# Side-chain replacements in a minibinder against an IS200-like transposase domain

A binder at this site on a gammaproteobacterial transposase IS200-like domain-containing protein faced a mixed surface, with hydrophobic side chains lying among arginines, polar amides and exposed backbone. It had to cover the nonpolar patches without leaving buried polar groups unpaired. All structures and binding changes described here were predictions, and none was measured.

Target sequence: MKDRNSSILIENINCLTTAFRSVRNQIPFKTIALVVLPDHLHTLWELPKNDSNYSLRWRLIKTYFSKSLINSGVLLSKNKRGEYSLWQRRFWEHRIRNEVDLTTHINYIHYNPVKHKLVNLASDWQYSSIHRYIRQGIISENWGGIRDLRGNFGEEY

Starting binder sequence: MSRDSRSGFFGRDDEDDEAALLAYLKGFARQIAGRAPREREELIAEFIERIKGLTPREMRRILRVARRVFSPDEFAEFVRILRRRLRRR

Predicted structure:
């Protein structure tokens, strides 16, 4: 079981942001949705039609982030495969195809902090792409409360 | 250049903003497809109420994406409702 008290991602969000930017500059991707929780993240990417290697992008992101933490003095542990054990592999590779389930996945990502009981309203979580959606008028700032079963996700959790 | 994580990661980014808008509007177009005219107008009006306070740049982006995603009739209806709601002041 992962360390539930770890906040390594949000405590080092600048390092994570830099890692994402560095990889994106090398191997393009667009972030449709992203939420960063204290010790894991959920994301949905749009990848180029001729380059769908999400595993390479993720490996590079993890490597750059981990090296940045080590250089700053943060102690990290590795699993049996030499991978830092705090990473959770919950992200989506998706090409834009007018899929109805796209909206469901976006809403799932943005609702996740409420599902984990970190906040009572999705827009109260600072480390979320939901603010990008709210700014553009796509989602109401009141979307995603504890009792909001009217959203396009149906999953209780 | 990004000065902190929030301005570059969760803040404005033209490519990610457009990708997010495109993905959502494709889903919205499917949601309104086949709806009765009154239901479609209500859904469009609700969306427009959320966007009417945006900057001219953001509004142009929405219109550009909507033009590509909506059918011509849906886009014309969207623009008609948008113009009506902007005059409410």
């Amino acid at each position: 079981m992962k360390d539930r008290n770890s906040s390594i991602l949000i405590e080092n969000i600048n390092c994570l942001t830099t890692a994402f930017r560095s990889v994106r500059n090398q191997i393009p991707f667009k972030t449709i949705a992203l939420v960063v929780l204290p010790d894991h993240l959920h994301t949905l990417w749009e990848l180029p039609k001729n380059d769908s290697n999400y595993s390479l992008r993720w490996r590079l992101i993890k490597t750059y982030f981990s090296k940045s933490l080590i250089n700053s003095g943060v102690l990290l542990s590795k699993n049996k495969r030499g991978e830092y054990s705090l990473w959770q592999r919950r992200f989506w590779e998706h090409r834009i195809r007018n899929e109805v389930d796209l909206t469901t996945h976006i809403n799932y990502i943005h609702y996740n902090p409420v599902k984990h009981k970190l906040v009572n309203l999705a827009s109260d979580w600072q480390y979320s792409s939901i603010h990008r959606y709210i700014r553009q008028g796509i989602i109401s700032e009141n979307w995603g409360g504890i009792r909001d079963l009217r959203g396009n996700f149906g999953e209780e959790y | 250049m990004s000065r902190d994580s929030r301005s570059g990661f969760f803040g404005r980014d033209d490519e990610d903003d457009e990708a997010a808008l495109l993905a959502y509007l494709k889903g919205f177009a499917r949601q309104i497809a086949g709806r009765a005219p009154r239901e479609r107008e209500e859904l469009i009006a609700e969306f427009i109420e959320r966007i009417k306070g945006l900057t001219p740049r953001e509004m142009r982006r929405i219109l550009r994406v909507a033009r590509r995603v909506f059918s011509p009739d849906e886009f014309a209806e969207f623009v008609r409702i948008l113009r009506r709601r902007l005059r409410r002041r």

The 89-residue binder met the target mainly through an N-terminal loop and its first two helices. Each design was compared with the parent, meaning the best design up to that point.

## The rim around target Q136 and I138

L54I, in the loop after binder helix 2, was predicted to strengthen binding. Leucine had packed against target Q136, whereas isoleucine only grazed Q136 and G137, and binder R50 lost its packing with target G137. These contacts did not explain the gain. The design became the parent.

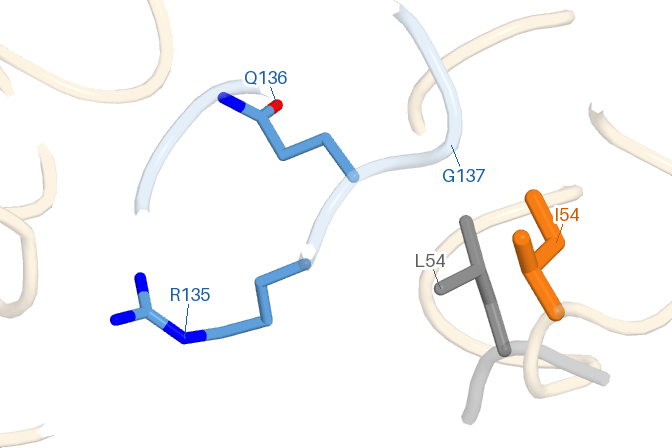
L54I near target R135, Q136 and G137, with the old side chain gray, the new one orange and target residues blue. The close-ups each come from a single predicted structure, whose polar contacts are dashed; the discussion ignores those that don't recur across predictions.

Predicted binding was weaker with L21I and Q31E, both in helix 1, and the pair was dropped. Isoleucine kept leucine's contact with target I138 and added Q136, while glutamate lost a marginal contact with target Y157. The branched isoleucine may have suited the helix less well, or the new charge may have been unfavorable.

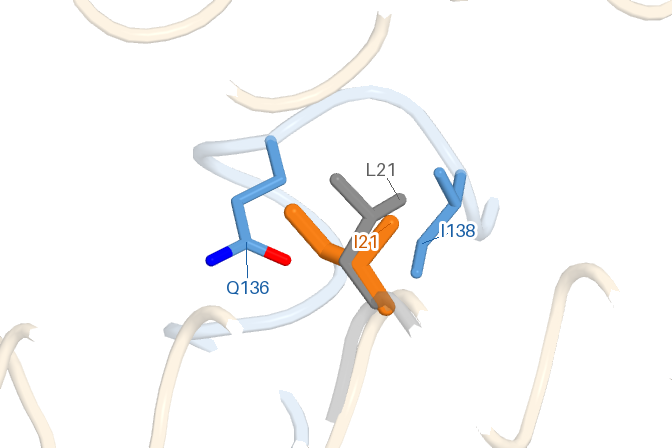
L21I beside target Q136 and I138.

## The N-terminal loop and adjoining helices

D16Y was predicted to weaken binding greatly and was rejected. This helix 1 aspartate had formed salt bridges with target R24 and R132 and a hydrogen bond to the T31 backbone. With tyrosine, no reliable complex emerged, probably because a bulky neutral ring could not replace a compact carboxylate between arginines.

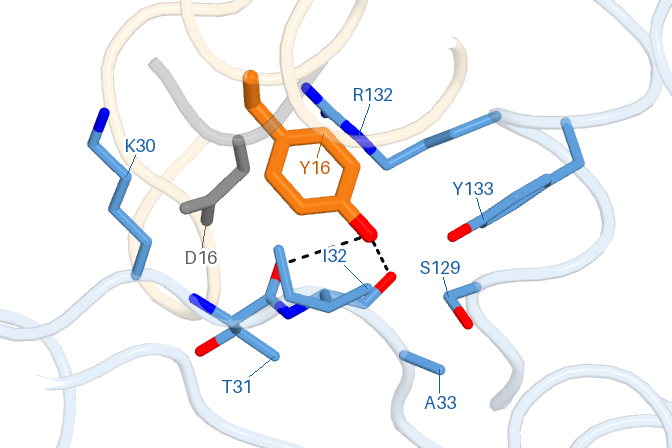
D16Y among target K30, T31, I32, R132 and Y133.

Combining F10Y and E15A was also predicted to be severely damaging. The loop phenylalanine had contacted target I13, L34, V36, Y127 and S128, but tyrosine retained only L34 as the binder shifted. Alanine gave up a salt bridge to target R24. Either the hydroxyl on a largely nonpolar patch or the lost charge could have been responsible, and neither replacement was kept.

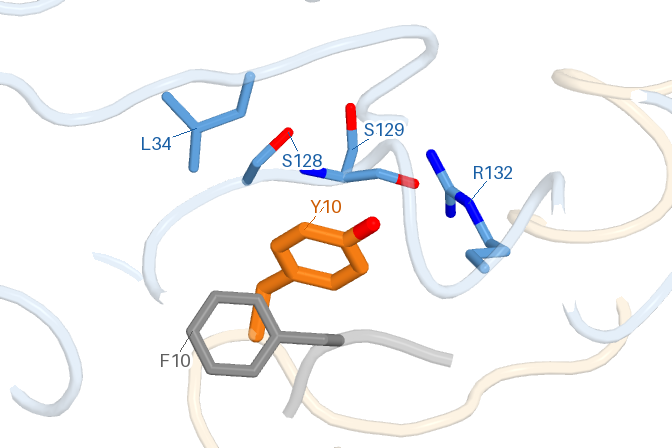
F10Y near target L34, S128, S129 and R132, with the old binder superposed on the new pose.

F9D with L21I made predicted binding far weaker and was discarded. The loop residue F9 had covered target I13, T17, F20 and L34, and binder L21 had rested on I138, but the variant could not be placed with confidence. L21I had appeared earlier in a milder loss, which cast suspicion on a carboxylate facing the hydrophobic patch.

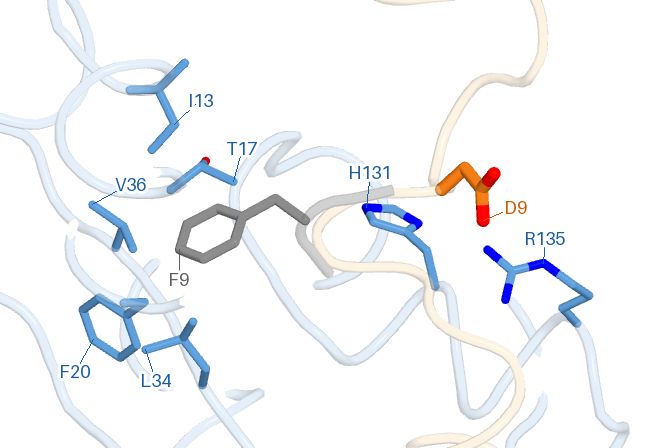
F9D near target I13, T17, F20 and L34, with the variant superposed on the earlier pose.

A20Q, L21F, R50N and I54A together were predicted to weaken binding sharply, so the parent stood. Binder A20 and L21 had packed on target Y133 and I138, R50 had hydrogen-bonded to the I138 backbone, and I54 had brushed Q136 and G137. No dependable binding mode remained. Crowding by the larger helix 1 residues was one possible cause.

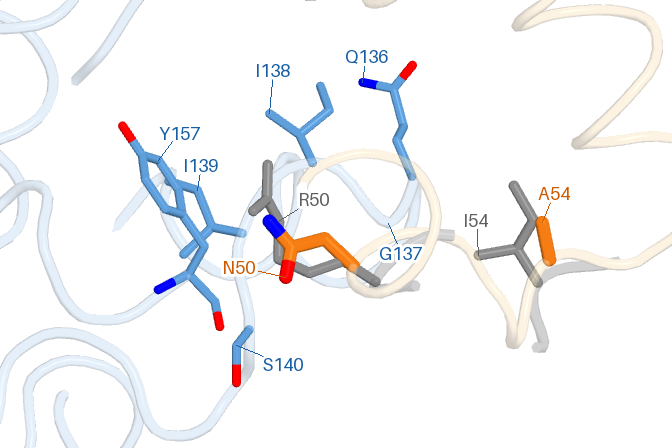
R50N and I54A near target Q136 through S140, with the variant superposed on the earlier pose.

Predicted binding was much weaker with the loop replacements R3T, S5Q and F9Q, which were not retained. Binder positions 3 and 5 had contributed little contact, whereas glutamine at 9 lost all of phenylalanine's packing. As with aspartate, a polar side chain seemed poorly matched to the patch around target F20 and L34.

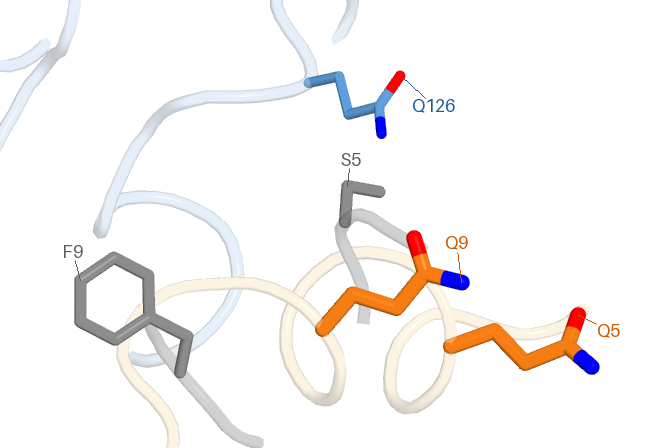
F9Q and S5Q with target Q126, the old binder superposed on the new pose.

The set S5K, R6K, A20L and F47Y was predicted to be damaging and was set aside. The lysines and tyrosine made little or no contact. Leucine extended alanine's packing from target Y133 to I32 and R132, but the binder moved, and its D13, E15 and D16 lost their salt bridges to target R24. The added bulk may have displaced helix 1.

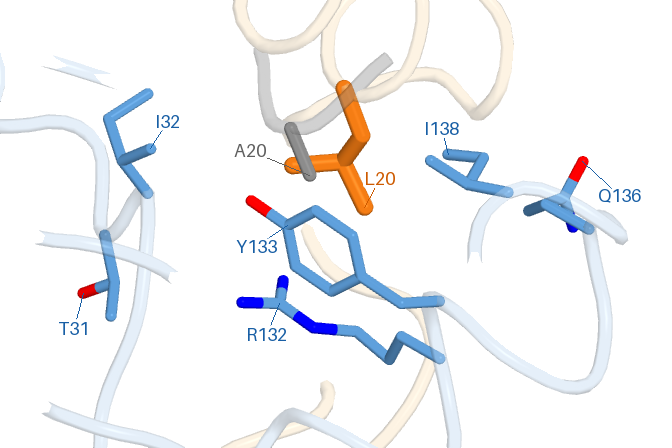
A20L among target T31, I32, R132, Y133, Q136 and I138.

## The helical face along target R132 to S140

R50Q and E58Q, in helices 2 and 3, were predicted to be advantageous and entered the parent. Position 50 lost its hydrogen bond to the target I138 backbone and only skimmed S140. Position 58, previously a glancing contact, now hydrogen-bonded to the target R135 backbone and packed against Q136. Unlike a charged carboxylate, an amide can donate to a backbone carbonyl, which may have helped. Binder Y24 also gained contacts with target T103 and I106, although it had done so in rejected designs too.

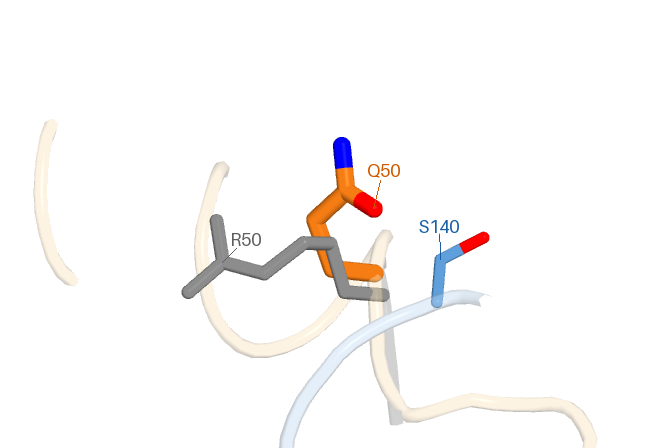
R50Q beside target S140, with the old binder superposed on the new pose.

A20L, Y24V and F47A were predicted to weaken binding drastically and were rejected. Binder Y24 had packed among target T103, I106, Y133, I138 and I139 and hydrogen-bonded to N107, while A20 and F47 had touched Y133 and I138, respectively. The variant yielded no trustworthy complex. Valine probably could not fill the tyrosine's space, although the other replacements may have contributed.

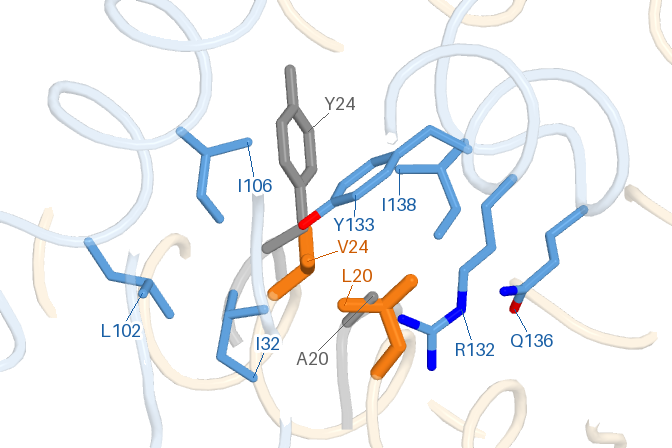
Y24V and A20L near target I32, L102, I106, Y133 and I138.

L21R alone was predicted to be tolerated, with no clear gain, and the parent was unchanged. Arginine preserved packing on target I138 and added packing and a hydrogen bond with Q136, as its aliphatic stem and polar tip allowed. Binder L25 and F47 lost contact with target I138, perhaps offsetting this.

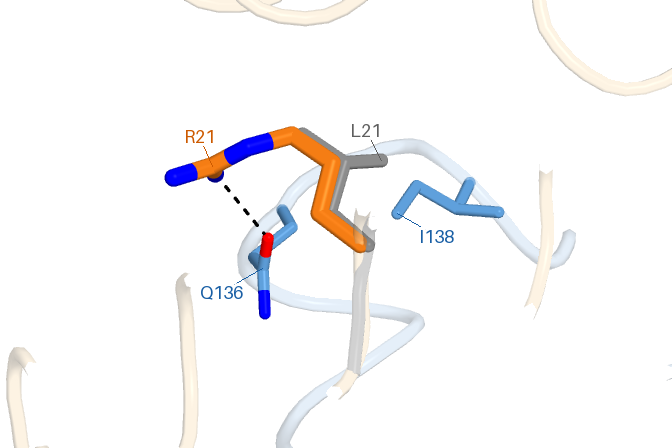
L21R beside target Q136 and I138.

When L21R was combined with D13N and I32V, predicted binding was stronger, and all three were carried forward. The arginine again engaged target Q136 and I138. Asparagine exchanged a salt bridge with target R24 for a hydrogen bond, and binder position 32 remained away from the target. Since L21R alone had been neutral, the gain presumably required at least one of its companions, but the contacts did not show why.

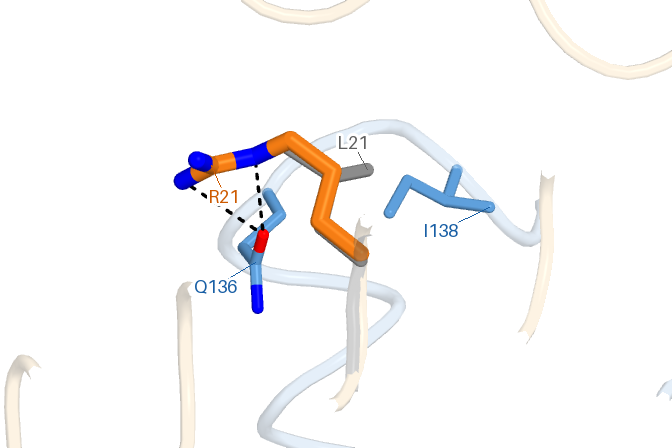
L21R, in the combined design, beside target Q136 and I138.

S5D, E46A and F47Q left predicted binding about the same and were not adopted. Neither the loop aspartate nor the helix 2 alanine made lasting contact. Glutamine replaced a faint touch on target I138 with a hydrogen bond to its backbone, while binder N13 lost its bond to target R24.

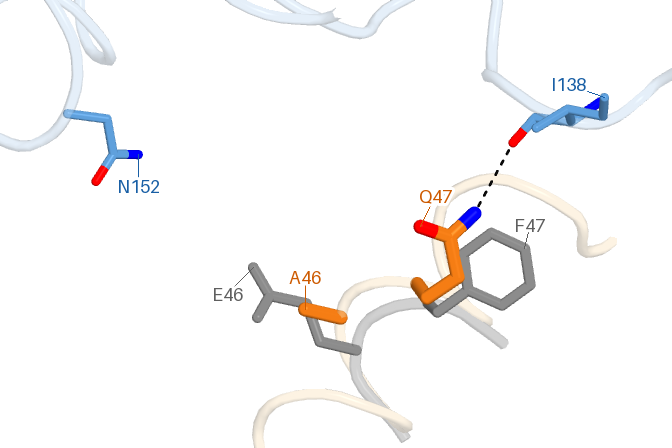
F47Q and E46A near target I138 and N152.

## The aromatic contacts and their neighbors

F10W, Y24F, K26H and R30K were predicted to be highly damaging and were discarded. The binder shifted, and none of these positions held a stable contact. The losses included binder F10 against target L34, K26's salt bridge to E99, R30's packing on E99 and V100, and all of Y24's interactions. Phenylalanine lacked the hydroxyl that probably bonded to target N107, but this effect was not isolated.

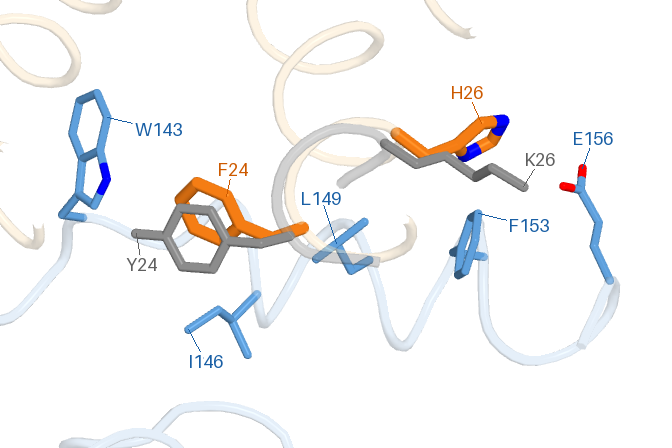
Y24F and K26H with target W143, I146, L149, F153 and E156, the old binder superposed on the new pose.

Predicted binding was likewise far weaker with F10L, N13T, D16Y and F28Y, and none was kept. The original residues had contacted target L34, R24, R132 and T103, among others, whereas the variant had no well-defined placement. D16Y had been very damaging by itself and could have accounted for the result.

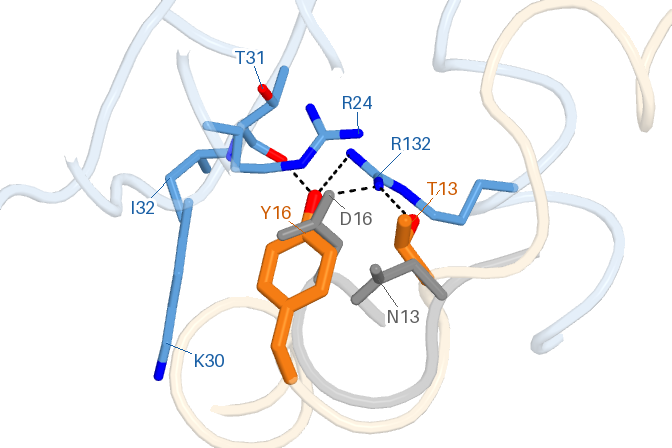
D16Y and N13T near target R24, K30, T31, I32 and R132.

R12G, D14P, F47Q and A66L were predicted to strengthen binding and formed the new parent. Glycine removed a positive charge close to target R135, plausibly relieving repulsion. Glutamine again bonded to the target I138 backbone, and binder Q50 gained a backbone-to-backbone hydrogen bond with target S140. Neither P14 nor L66 contacted the target, although proline may have stabilized the start of helix 1. No single replacement could be credited.

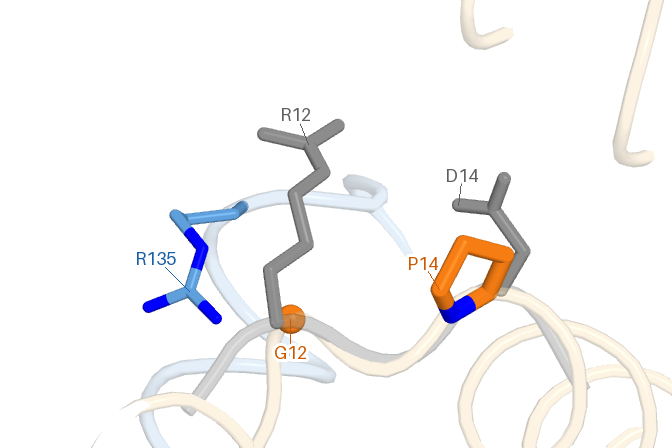
R12G and D14P near target R135.

R3L, F9I, Q50M and I62M were together predicted to be tolerated without improvement, so the parent was retained. Isoleucine kept position 9 against target T17, F20 and L34, losing L16, which suggested that hydrophobicity mattered more than aromaticity there. M50 preserved the backbone pairing with target S140 and added packing on I139. Binder L3 brushed target Q126, and M62 lost contact with I138.

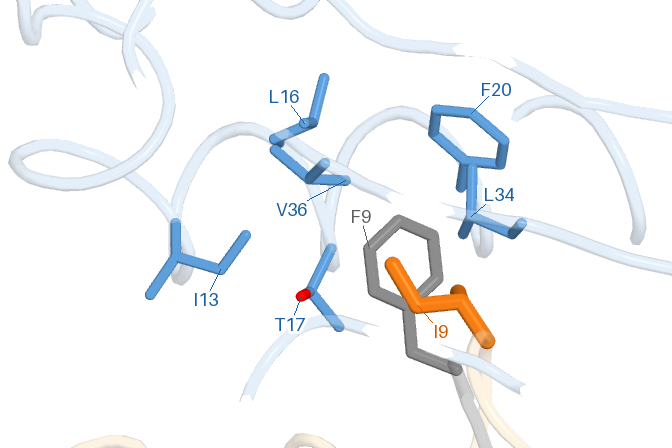
F9I among target I13, L16, T17, F20, L34 and V36.

## The complete interface

The best design carried R12G, D13N, D14P, L21R, I32V, F47Q, R50Q, L54I, E58Q and A66L. Its modelled interface was confident, and its predicted binding was far stronger than that of the starting binder.

Final binder sequence: MSRDSRSGFFGGNPEDDEAARLAYLKGFARQVAGRAPREREELIAEQIEQIKGITPRQMRRILRVLRRVFSPDEFAEFVRILRRRLRRR

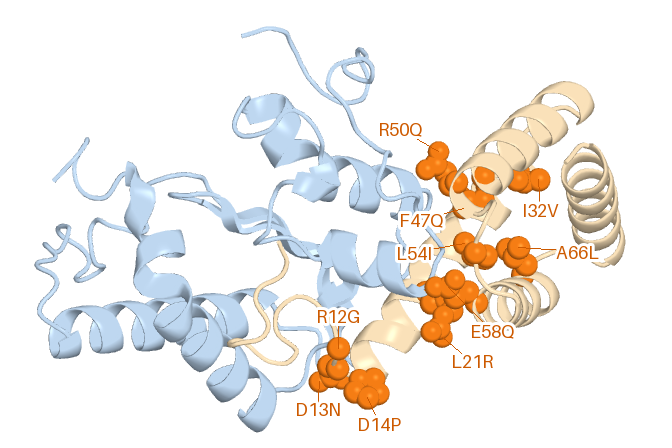
The final complex, with the target pale blue, the binder pale orange and side chains differing from the start shown as orange spheres.

The predictions favored a compact carboxylate at binder position 16 beside target R24, with binder D17 pairing with target R132. They favored a hydrophobic residue at position 9 against target F20 and L34, phenylalanine at 10 on L34 and V36, and tyrosine at 24 among I106, N107, Y133 and I138. Alanine remained preferred at binder position 20. Along the target's R135 to S140 rim, the favored designs placed glutamines at 47, 50 and 58 against the backbone, arginine at 21 and isoleucine at 54.

The changes to avoid were tyrosine at binder position 16 and, on evidence from combined replacements only, polar residues at 9, added bulk at 20, substitutions at 10 or 24, and possibly a positive charge at 12 beside target R135.